# A nanobody against a bacterial acyltransferase

The binder covers a patch of strands and loops toward the C-terminal end of an acyltransferase from the Terrabacteria group, a surface mixing nonpolar and charged side chains. All structures and binding effects described here are computed predictions, not measurements.

Target sequence: MFKKRIKLVVTKIYDIFFSQIGNFAIDRYMETRFLFKYLLYGNEDRLQIAETAVINNATFNTISGDIKIGEYVFFGLNVSVLTGTHDYNKFGRERQITVPGVGRDVIIKEGAWLASNVTVIGPCIIGEHSVVAAGSLVNKDVQPYTIVAGIPARVVKKIDPPSHSDRTFSE

Starting nanobody: QVQLVESGGGLVQPGRSLRLSCAASGYIYSNRTMAWYRQAPGKQRELVASIDSDGDTVYADSVKGRFTISRDNGKNTVYLQMNSLKPEDTAVYYCNVGVGEYWGQGTQVTVSS

Here is the predicted structure of the unmutated complex.
Amino acid sequence: MFKKRIKLVVTKIYDIFFSQIGNFAIDRYMETRFLFKYLLYGNEDRLQIAETAVINNATFNTISGDIKIGEYVFFGLNVSVLTGTHDYNKFGRERQITVPGVGRDVIIKEGAWLASNVTVIGPCIIGEHSVVAAGSLVNKDVQPYTIVAGIPARVVKKIDPPSHSDRTFSE
Amino acid sequence: QVQLVESGGGLVQPGRSLRLSCAASGYIYSNRTMAWYRQAPGKQRELVASIDSDGDTVYADSVKGRFTISRDNGKNTVYLQMNSLKPEDTAVYYCNVGVGEYWGQGTQVTVSS
Repeated sequence: MFKKRIKLVVTKIYDIFFSQIGNFAIDRYMETRFLFKYLLYGNEDRLQIAETAVINNATFNTISGDIKIGEYVFFGLNVSVLTGTHDYNKFGRERQITVPGVGRDVIIKEGAWLASNVTVIGPCIIGEHSVVAAGSLVNKDVQPYTIVAGIPARVVKKIDPPSHSDRTFSE
Repeated sequence: QVQLVESGGGLVQPGRSLRLSCAASGYIYSNRTMAWYRQAPGKQRELVASIDSDGDTVYADSVKGRFTISRDNGKNTVYLQMNSLKPEDTAVYYCNVGVGEYWGQGTQVTVSS
């Protein structure tokens, strides 16, 4: 009887200890995964990312608008998508705390490719299958099937959409 | 809810002019691109002209020098001035706002002798 009580107590202590190690390992794993994923500043409910999108270590700011990332969108590294802004007509602490809650949505449509170090400033729509060259700043809508580059970005080339087997001009 | 209403279509003789207007009801972000598309019978819808928030324009090659797109942000309205009209300009013209986000119902333009 006495030896059974000691064994039961030791077993309970052992189970508690390994349960805590398991929980610590899970928490550490979850934290490590977030270190290699995107960063979010704002409400997660305002960010929609399609399952097929590849966003890498992007930074999202949803303070002043919603962000929607379409299917097969592909980011390079260090892409920033920013809805947030402050009123530059305000000063001091008031400038720091005055932000719009809405009106600056960013929509990145299916198949768009944003290369490394692109900054997107809302509100804007990046059209399907467009390409934003590395290091560009986008502050307005981008047409589908176009390549834009620069600060601010502007059209540098058109992309021929996938079409029928005939790629010659029809007349 | 945003609704786009085109006006200014009609039947005209070759070489004449038309002015299309498209007014948006409801809220439109000021930096949205506005555009005109057209669709002739049996053909795909094609871009005719677009204008972004900075006033930068893109035109189809077939209309360069003849058509002029403009916008009035105060009225949420986009215009298409169509000069030197040709029979091949015959189509339904559609207003578009926001890179395909909103479409009008279309207005018929017919250029015929």

Numbering runs sequentially along each chain, without an antibody scheme. Each candidate edits the incumbent, the best binder so far, and its edits carry forward only if it takes that place.

## CDR3 and the surface around target I125

Binder G98 grazes target I125 and D141, while V99 rests against both and P144, with a backbone hydrogen bond to K109. Should G98A+V99M go into affinity maturation? Yes; predicted binding rises greatly, making this the incumbent. M99 loses the K109 bond but reaches target V142 and Q143. The pose shifts, and binder N31 gains hydrogen bonds to the backbone of target N139 and D141. This reseating may explain the gain, though neither edit is isolated.

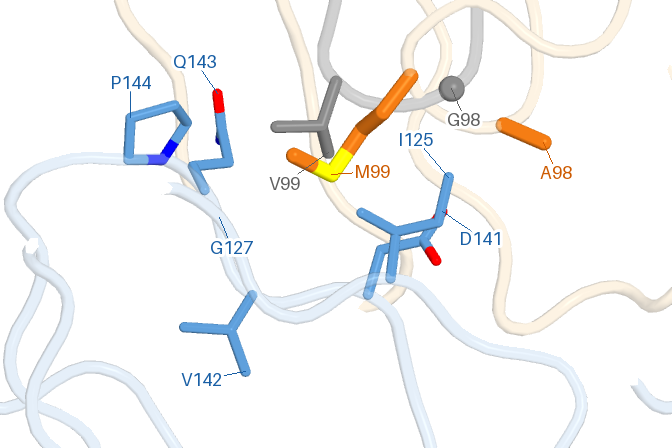
G98A+V99M near target I125, D141, Q143 and P144, with old side chains gray, new ones orange and target residues blue. Throughout, dashed lines are the polar contacts of just the one model drawn; the text goes by what most predictions agree on, which may be fewer bonds.

## CDR1, CDR2 and the loop around target D141

Binder Y29 leans on target P123, and N31 bonds to the backbone of P123, N139 and D141. Would Y29H+N31D be worth keeping? No, predicted binding declines sharply. No reliable pose emerges, so the new contacts are unknown. An aspartate beside target D141 might be repelled.

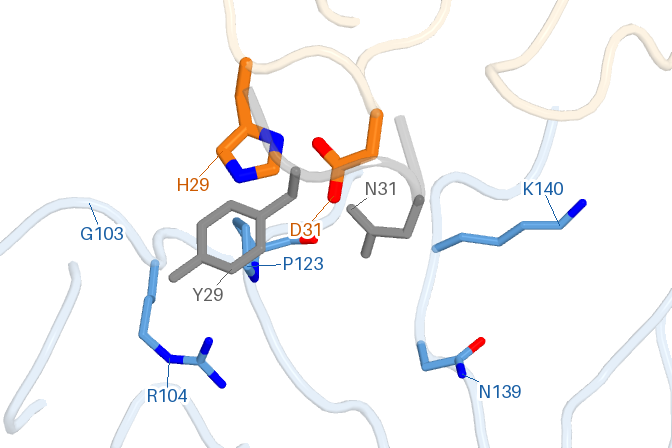
Y29H+N31D with target R104, P123, N139 and K140.

Binder D54 forms salt bridges with target K140 and R154, and T57 has a backbone hydrogen bond to K158. Is it true that D54E+T57I weakens binding? True; it is predicted to be much weaker. E54 keeps only the R154 bridge, and I57 makes no lasting contact. The longer acid may fit poorly, but either edit could be responsible.

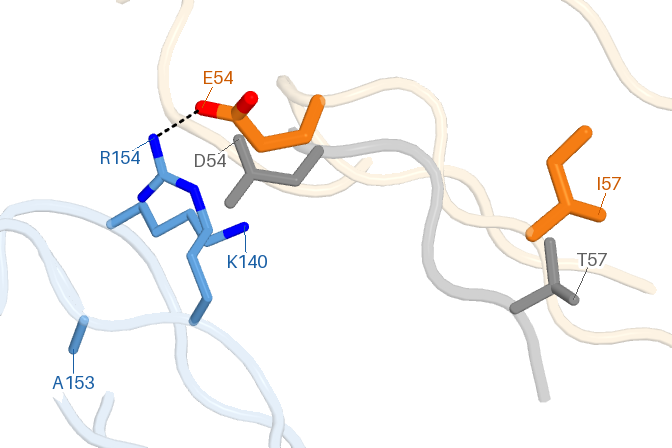
D54E+T57I with target K140, A153 and R154.

Does Y29Q+N31H, replacing the tyrosine on target P123 and the asparagine bonded to the target backbone, compromise recognition? Yes, modelled recognition suffers. Q29 still touches P123 and H31 still bonds to it, but the bonds to target N139 and D141 disappear. Asparagine's compact amide probably suits this loop better than a ring.

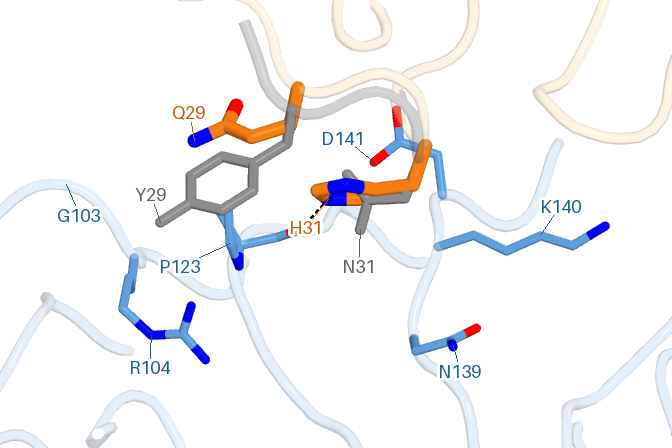
Y29Q+N31H with target P123, N139, K140 and D141.

Binder T33 touches target D141 and Q143, while M99 spans I125 and D141 through P144. Should T33A+M99V go forward? Yes; predicted binding improves, and this becomes the incumbent. A33 keeps the backbone bond to D141, V99 recovers its bond to K109, and binder D56 gains a salt bridge with target R154. These bonds may outweigh the lost packing, though each edit's share is unknown.

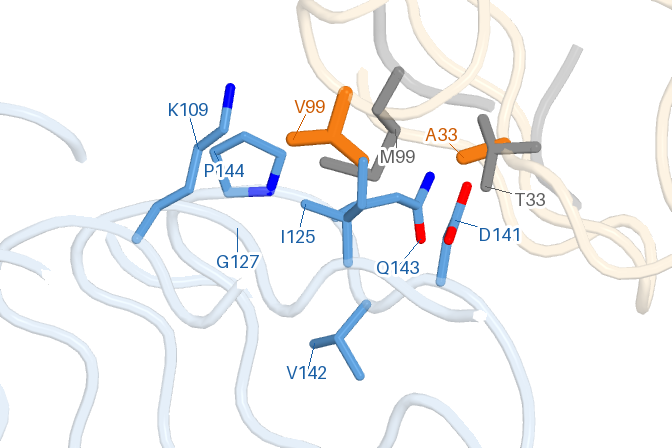
T33A+M99V with target K109, I125, D141 and Q143.

Binder Y29 and R32 both lie against target P123, and R32 pairs with D141. If adopted, would Y29R+R32A be worth keeping? Yes, computed binding improves, and the candidate takes over as incumbent. R29 now supplies both the packing and the salt bridge, while A32 only brushes D141. Binder D56 also gains a bridge to target K140. Relocating the arginine may let CDR2 settle closer.

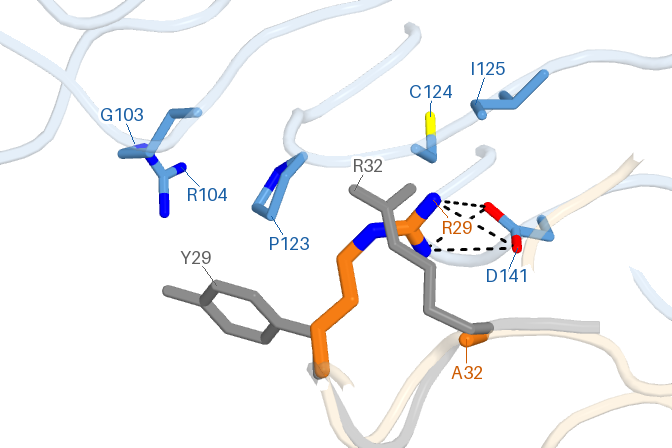
Y29R+R32A with target P123, I125 and D141.

## The contacts around target K109 and K140

Binder S53 hardly reaches target K140, and G100 just skims K109. Is it true that S53E+G100N makes a weaker binder? True, and by a large predicted margin. Neither new residue gains a partner, while binder N31 loses its backbone bond to target D141 and binder D54 loses its packing. The larger side chains may disturb the loops indirectly.

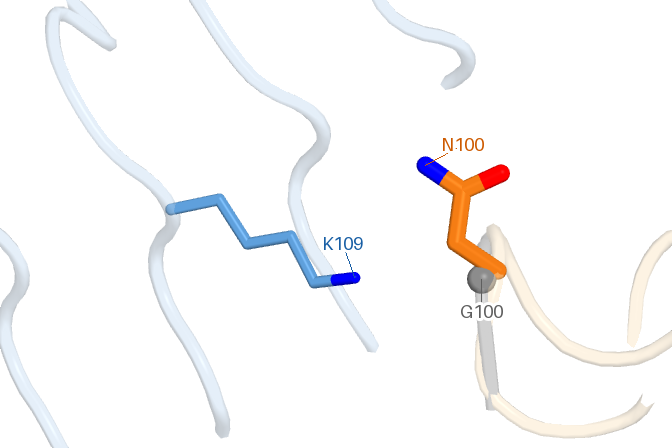
G100N beside target K109.

Binder A98 grazes target I125 and D141, and V99 sits against both and P144. Does A98G+V99I compromise recognition? No, predicted recognition is about the same, and the incumbent stays. I99 preserves valine's contacts and adds packing against target K109, suggesting room for a slightly larger branched side chain but little reward.

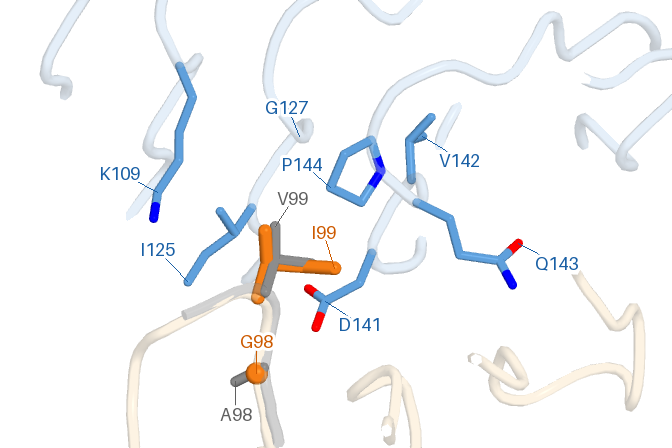
A98G+V99I with target K109, I125, D141 and P144.

## CDR2 and target K140, R154 and K158

Binder D54 pairs with target K140 and R154, while E101 rests on I125. Should D54R+E101H go into affinity maturation? No; it is predicted to undermine binding. R54 puts positive charge beside R154, binder D56 loses its K140 bridge, and H101 scarcely meets I125. Charge reversal is a likely cause, although the lost packing may contribute.

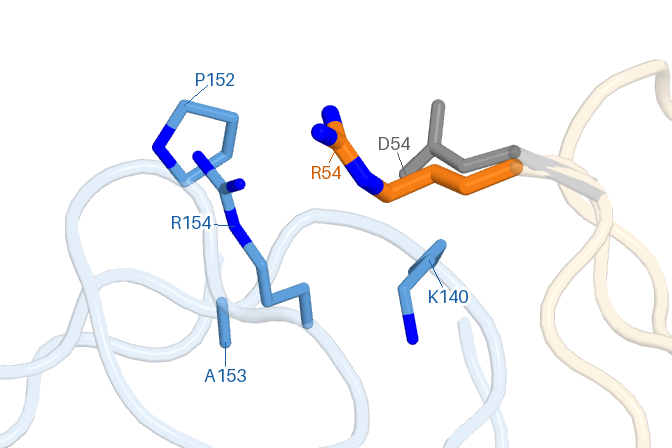
D54R with target K140, P152, A153 and R154.

Binder Y59 bonds through its backbone to target K158, and A98 lightly touches I125 and D141. Would Y59H+A98S be worth keeping? Not especially; computed binding barely changes, so the incumbent remains. The contacts persist, as expected for a bond that does not use the side chain and a small residue with little target contact.

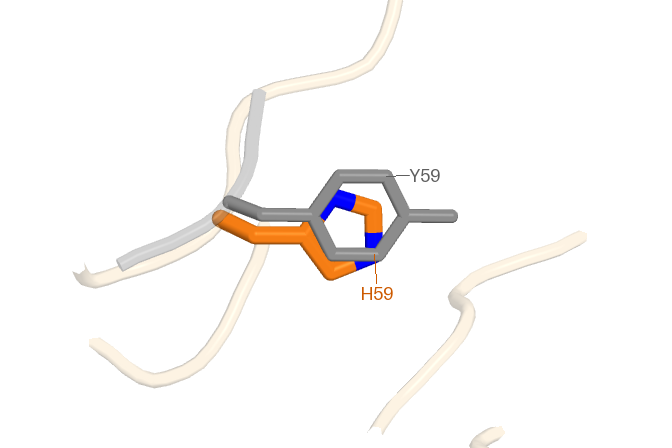
Y59H, with no target residue near enough to be drawn.

Binder D54 and D56 both pair with target K140 and R154, and D56 also bonds to the V155 backbone. Is it true that D54R+D56E weakens the binder? True; predicted binding falls steeply. R54 bonds to target N139 but sits near the like charge of K140, while E56 engages only R154. Disrupting the acidic cluster probably costs more than the new bond returns.

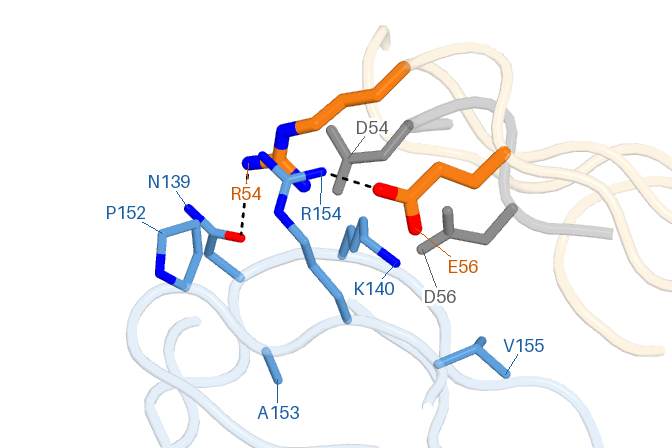
D54R+D56E with target N139, K140, R154 and V155.

Binder A33 contacts target D141, and D52 forms a salt bridge with K140. Does A33N+D52S compromise recognition? No, modelled recognition is essentially unaffected, and the incumbent holds. S52 and binder D56 lack the former bridges to K140, but N33 and binder Y37 gain hydrogen bonds to target Q143. The gains may offset the losses.

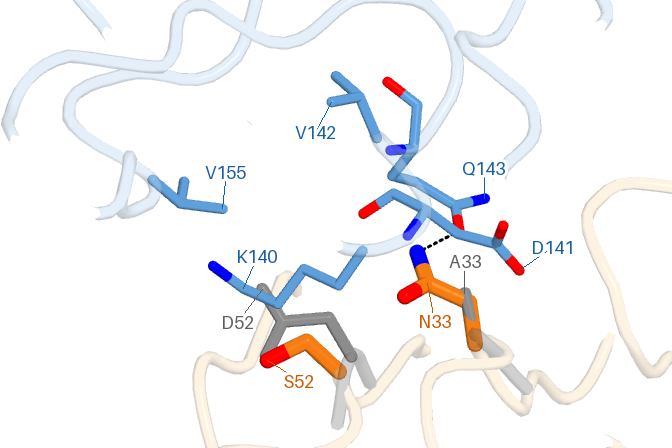
A33N+D52S with target K140, D141, Q143 and V155.

## Target I125, D141 and the edges of the site

Binder A98 skims target I125 and D141, while V99 covers both and P144. Should A98G+V99A go forward? No; it is expected to undermine binding severely. A99 keeps the K109 backbone bond but packs only against I125. Because A98G is tolerated alongside I99, the loss points to position 99, where alanine seems too small.

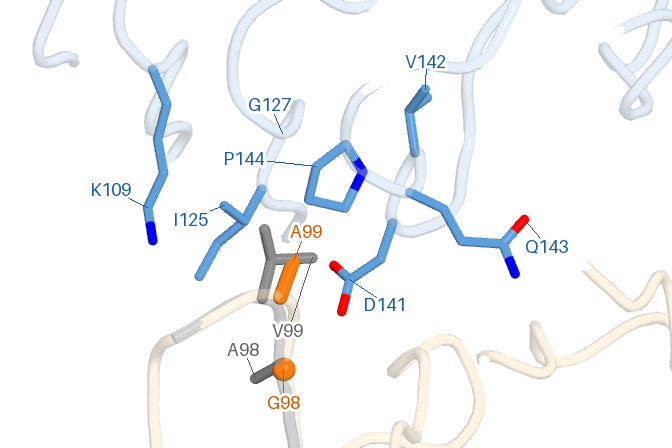
A98G+V99A with target K109, I125, D141 and P144.

Binder A32 only brushes target D141, and Y59 has its backbone bond to K158. Would A32K+Y59R be worth adopting? No, predicted binding declines greatly. R59 keeps that bond, and K32 pairs with D141, but binder R29 loses its own D141 bridge and lies near positively charged target R104. K32 and R29 may compete for the acid, though an effect of Y59R cannot be excluded.

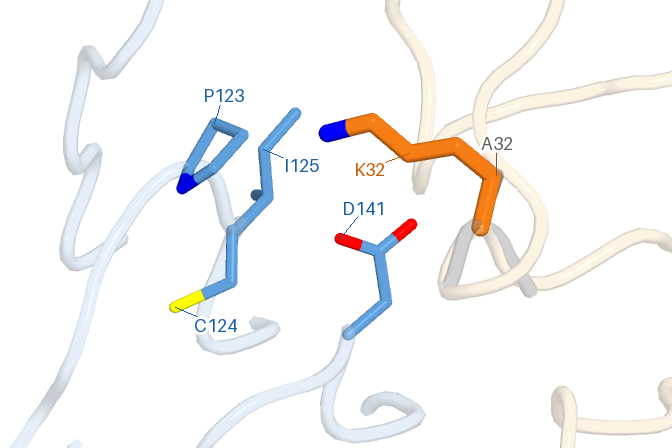
A32K with target P123, C124, I125 and D141.

Binder M34 has no consistent target contact, and A98 has only faint ones with I125 and D141. Is it true that M34L+A98F weakens binding? True, according to the prediction. L34 and F98 show the same contacts as before, leaving the decline unexplained. Altered packing within the nanobody is one possibility.

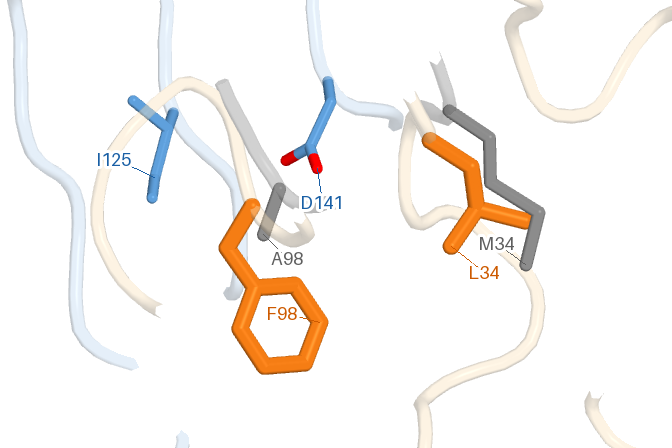
M34L+A98F with target I125 and D141.

Binder I51 grazes target Q143, and V99 lies across I125, D141 and P144. Does I51S+V99I compromise recognition? No, computed recognition hardly moves, and the incumbent stays. S51 remains marginal, while I99 again adds contact with target K109, supporting isoleucine as a workable substitute for valine.

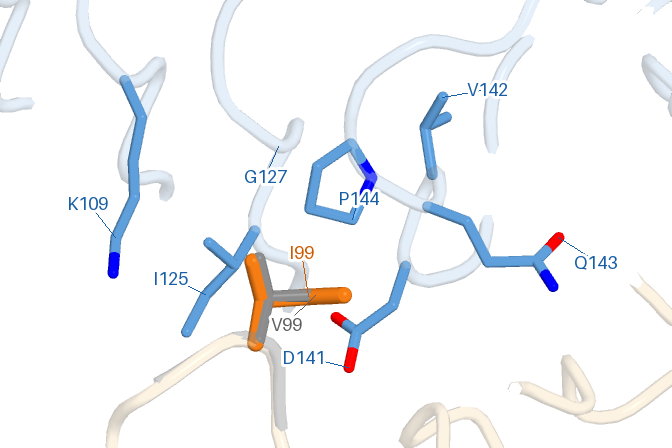
V99I with target K109, I125, D141 and P144.

Binder R29 touches target P123 and pairs with D141, while V99 supplies nonpolar contact with I125 and P144. Should R29F+V99T go into affinity maturation? No; predicted binding is far poorer. No dependable pose is available to interpret. Removing the arginine's charge and placing a hydroxyl on a nonpolar surface could each be costly.

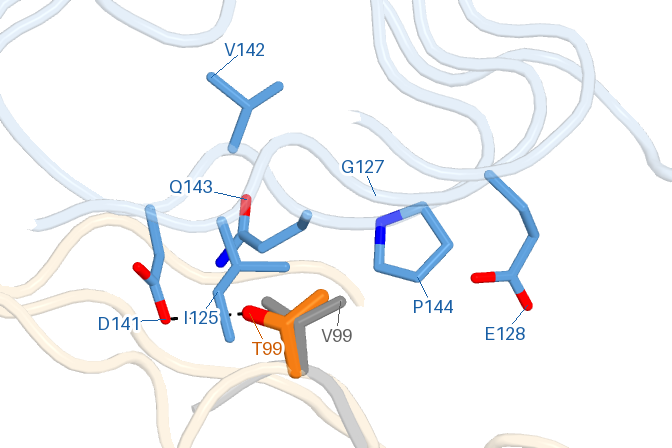
V99T with target I125, D141, Q143 and P144.

Binder S53 just reaches target K140, and Y59 bonds through its backbone to K158. Would S53D+Y59E be worth keeping? No, modelled binding declines. Neither acid forms a salt bridge, and binder N31 and D56 lose their bonds to the backbone of target D141 and V155, respectively. Opposite charges apparently need suitable geometry as well as proximity.

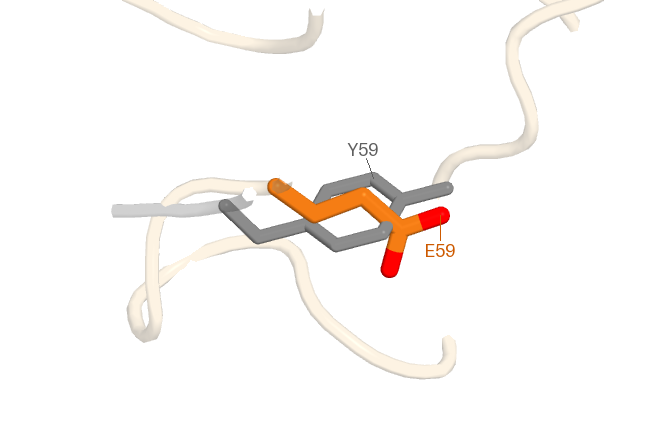
Y59E, with no target residue close enough to appear.

## The whole interface

The best design carries Y29R+R32A+T33A+G98A, with valine restored at position 99. It has a confidently modelled interface and is predicted to bind far better than the starting nanobody.

Final sequence: QVQLVESGGGLVQPGRSLRLSCAASGYIRSNAAMAWYRQAPGKQRELVASIDSDGDTVYADSVKGRFTISRDNGKNTVYLQMNSLKPEDTAVYYCNVAVGEYWGQGTQVTVSS

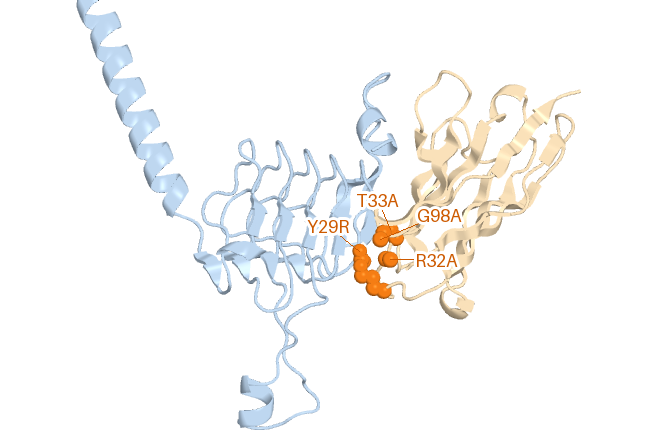
The final complex, with the target pale blue, the binder pale orange and side chains that differ from the start as orange spheres.

In the binder's CDR1, the predictions favor arginine at 29 to pair with target D141, a small residue at 32, and asparagine at 31 to bond with the target backbone. In CDR2, they favor aspartates at 54 and 56 facing target K140 and R154. In CDR3, position 99 calls for a nonpolar side chain, such as valine or isoleucine, large enough to span target I125 and P144. Small residues appear acceptable at binder position 98.

The predictions disfavor alanine at binder position 99 most directly. With less certainty, because the edits come in pairs, they also disfavor replacing N31, arginine or a longer acid at 54, lysine at 32 alongside R29, an acid at 53, and a bulky ring at 98.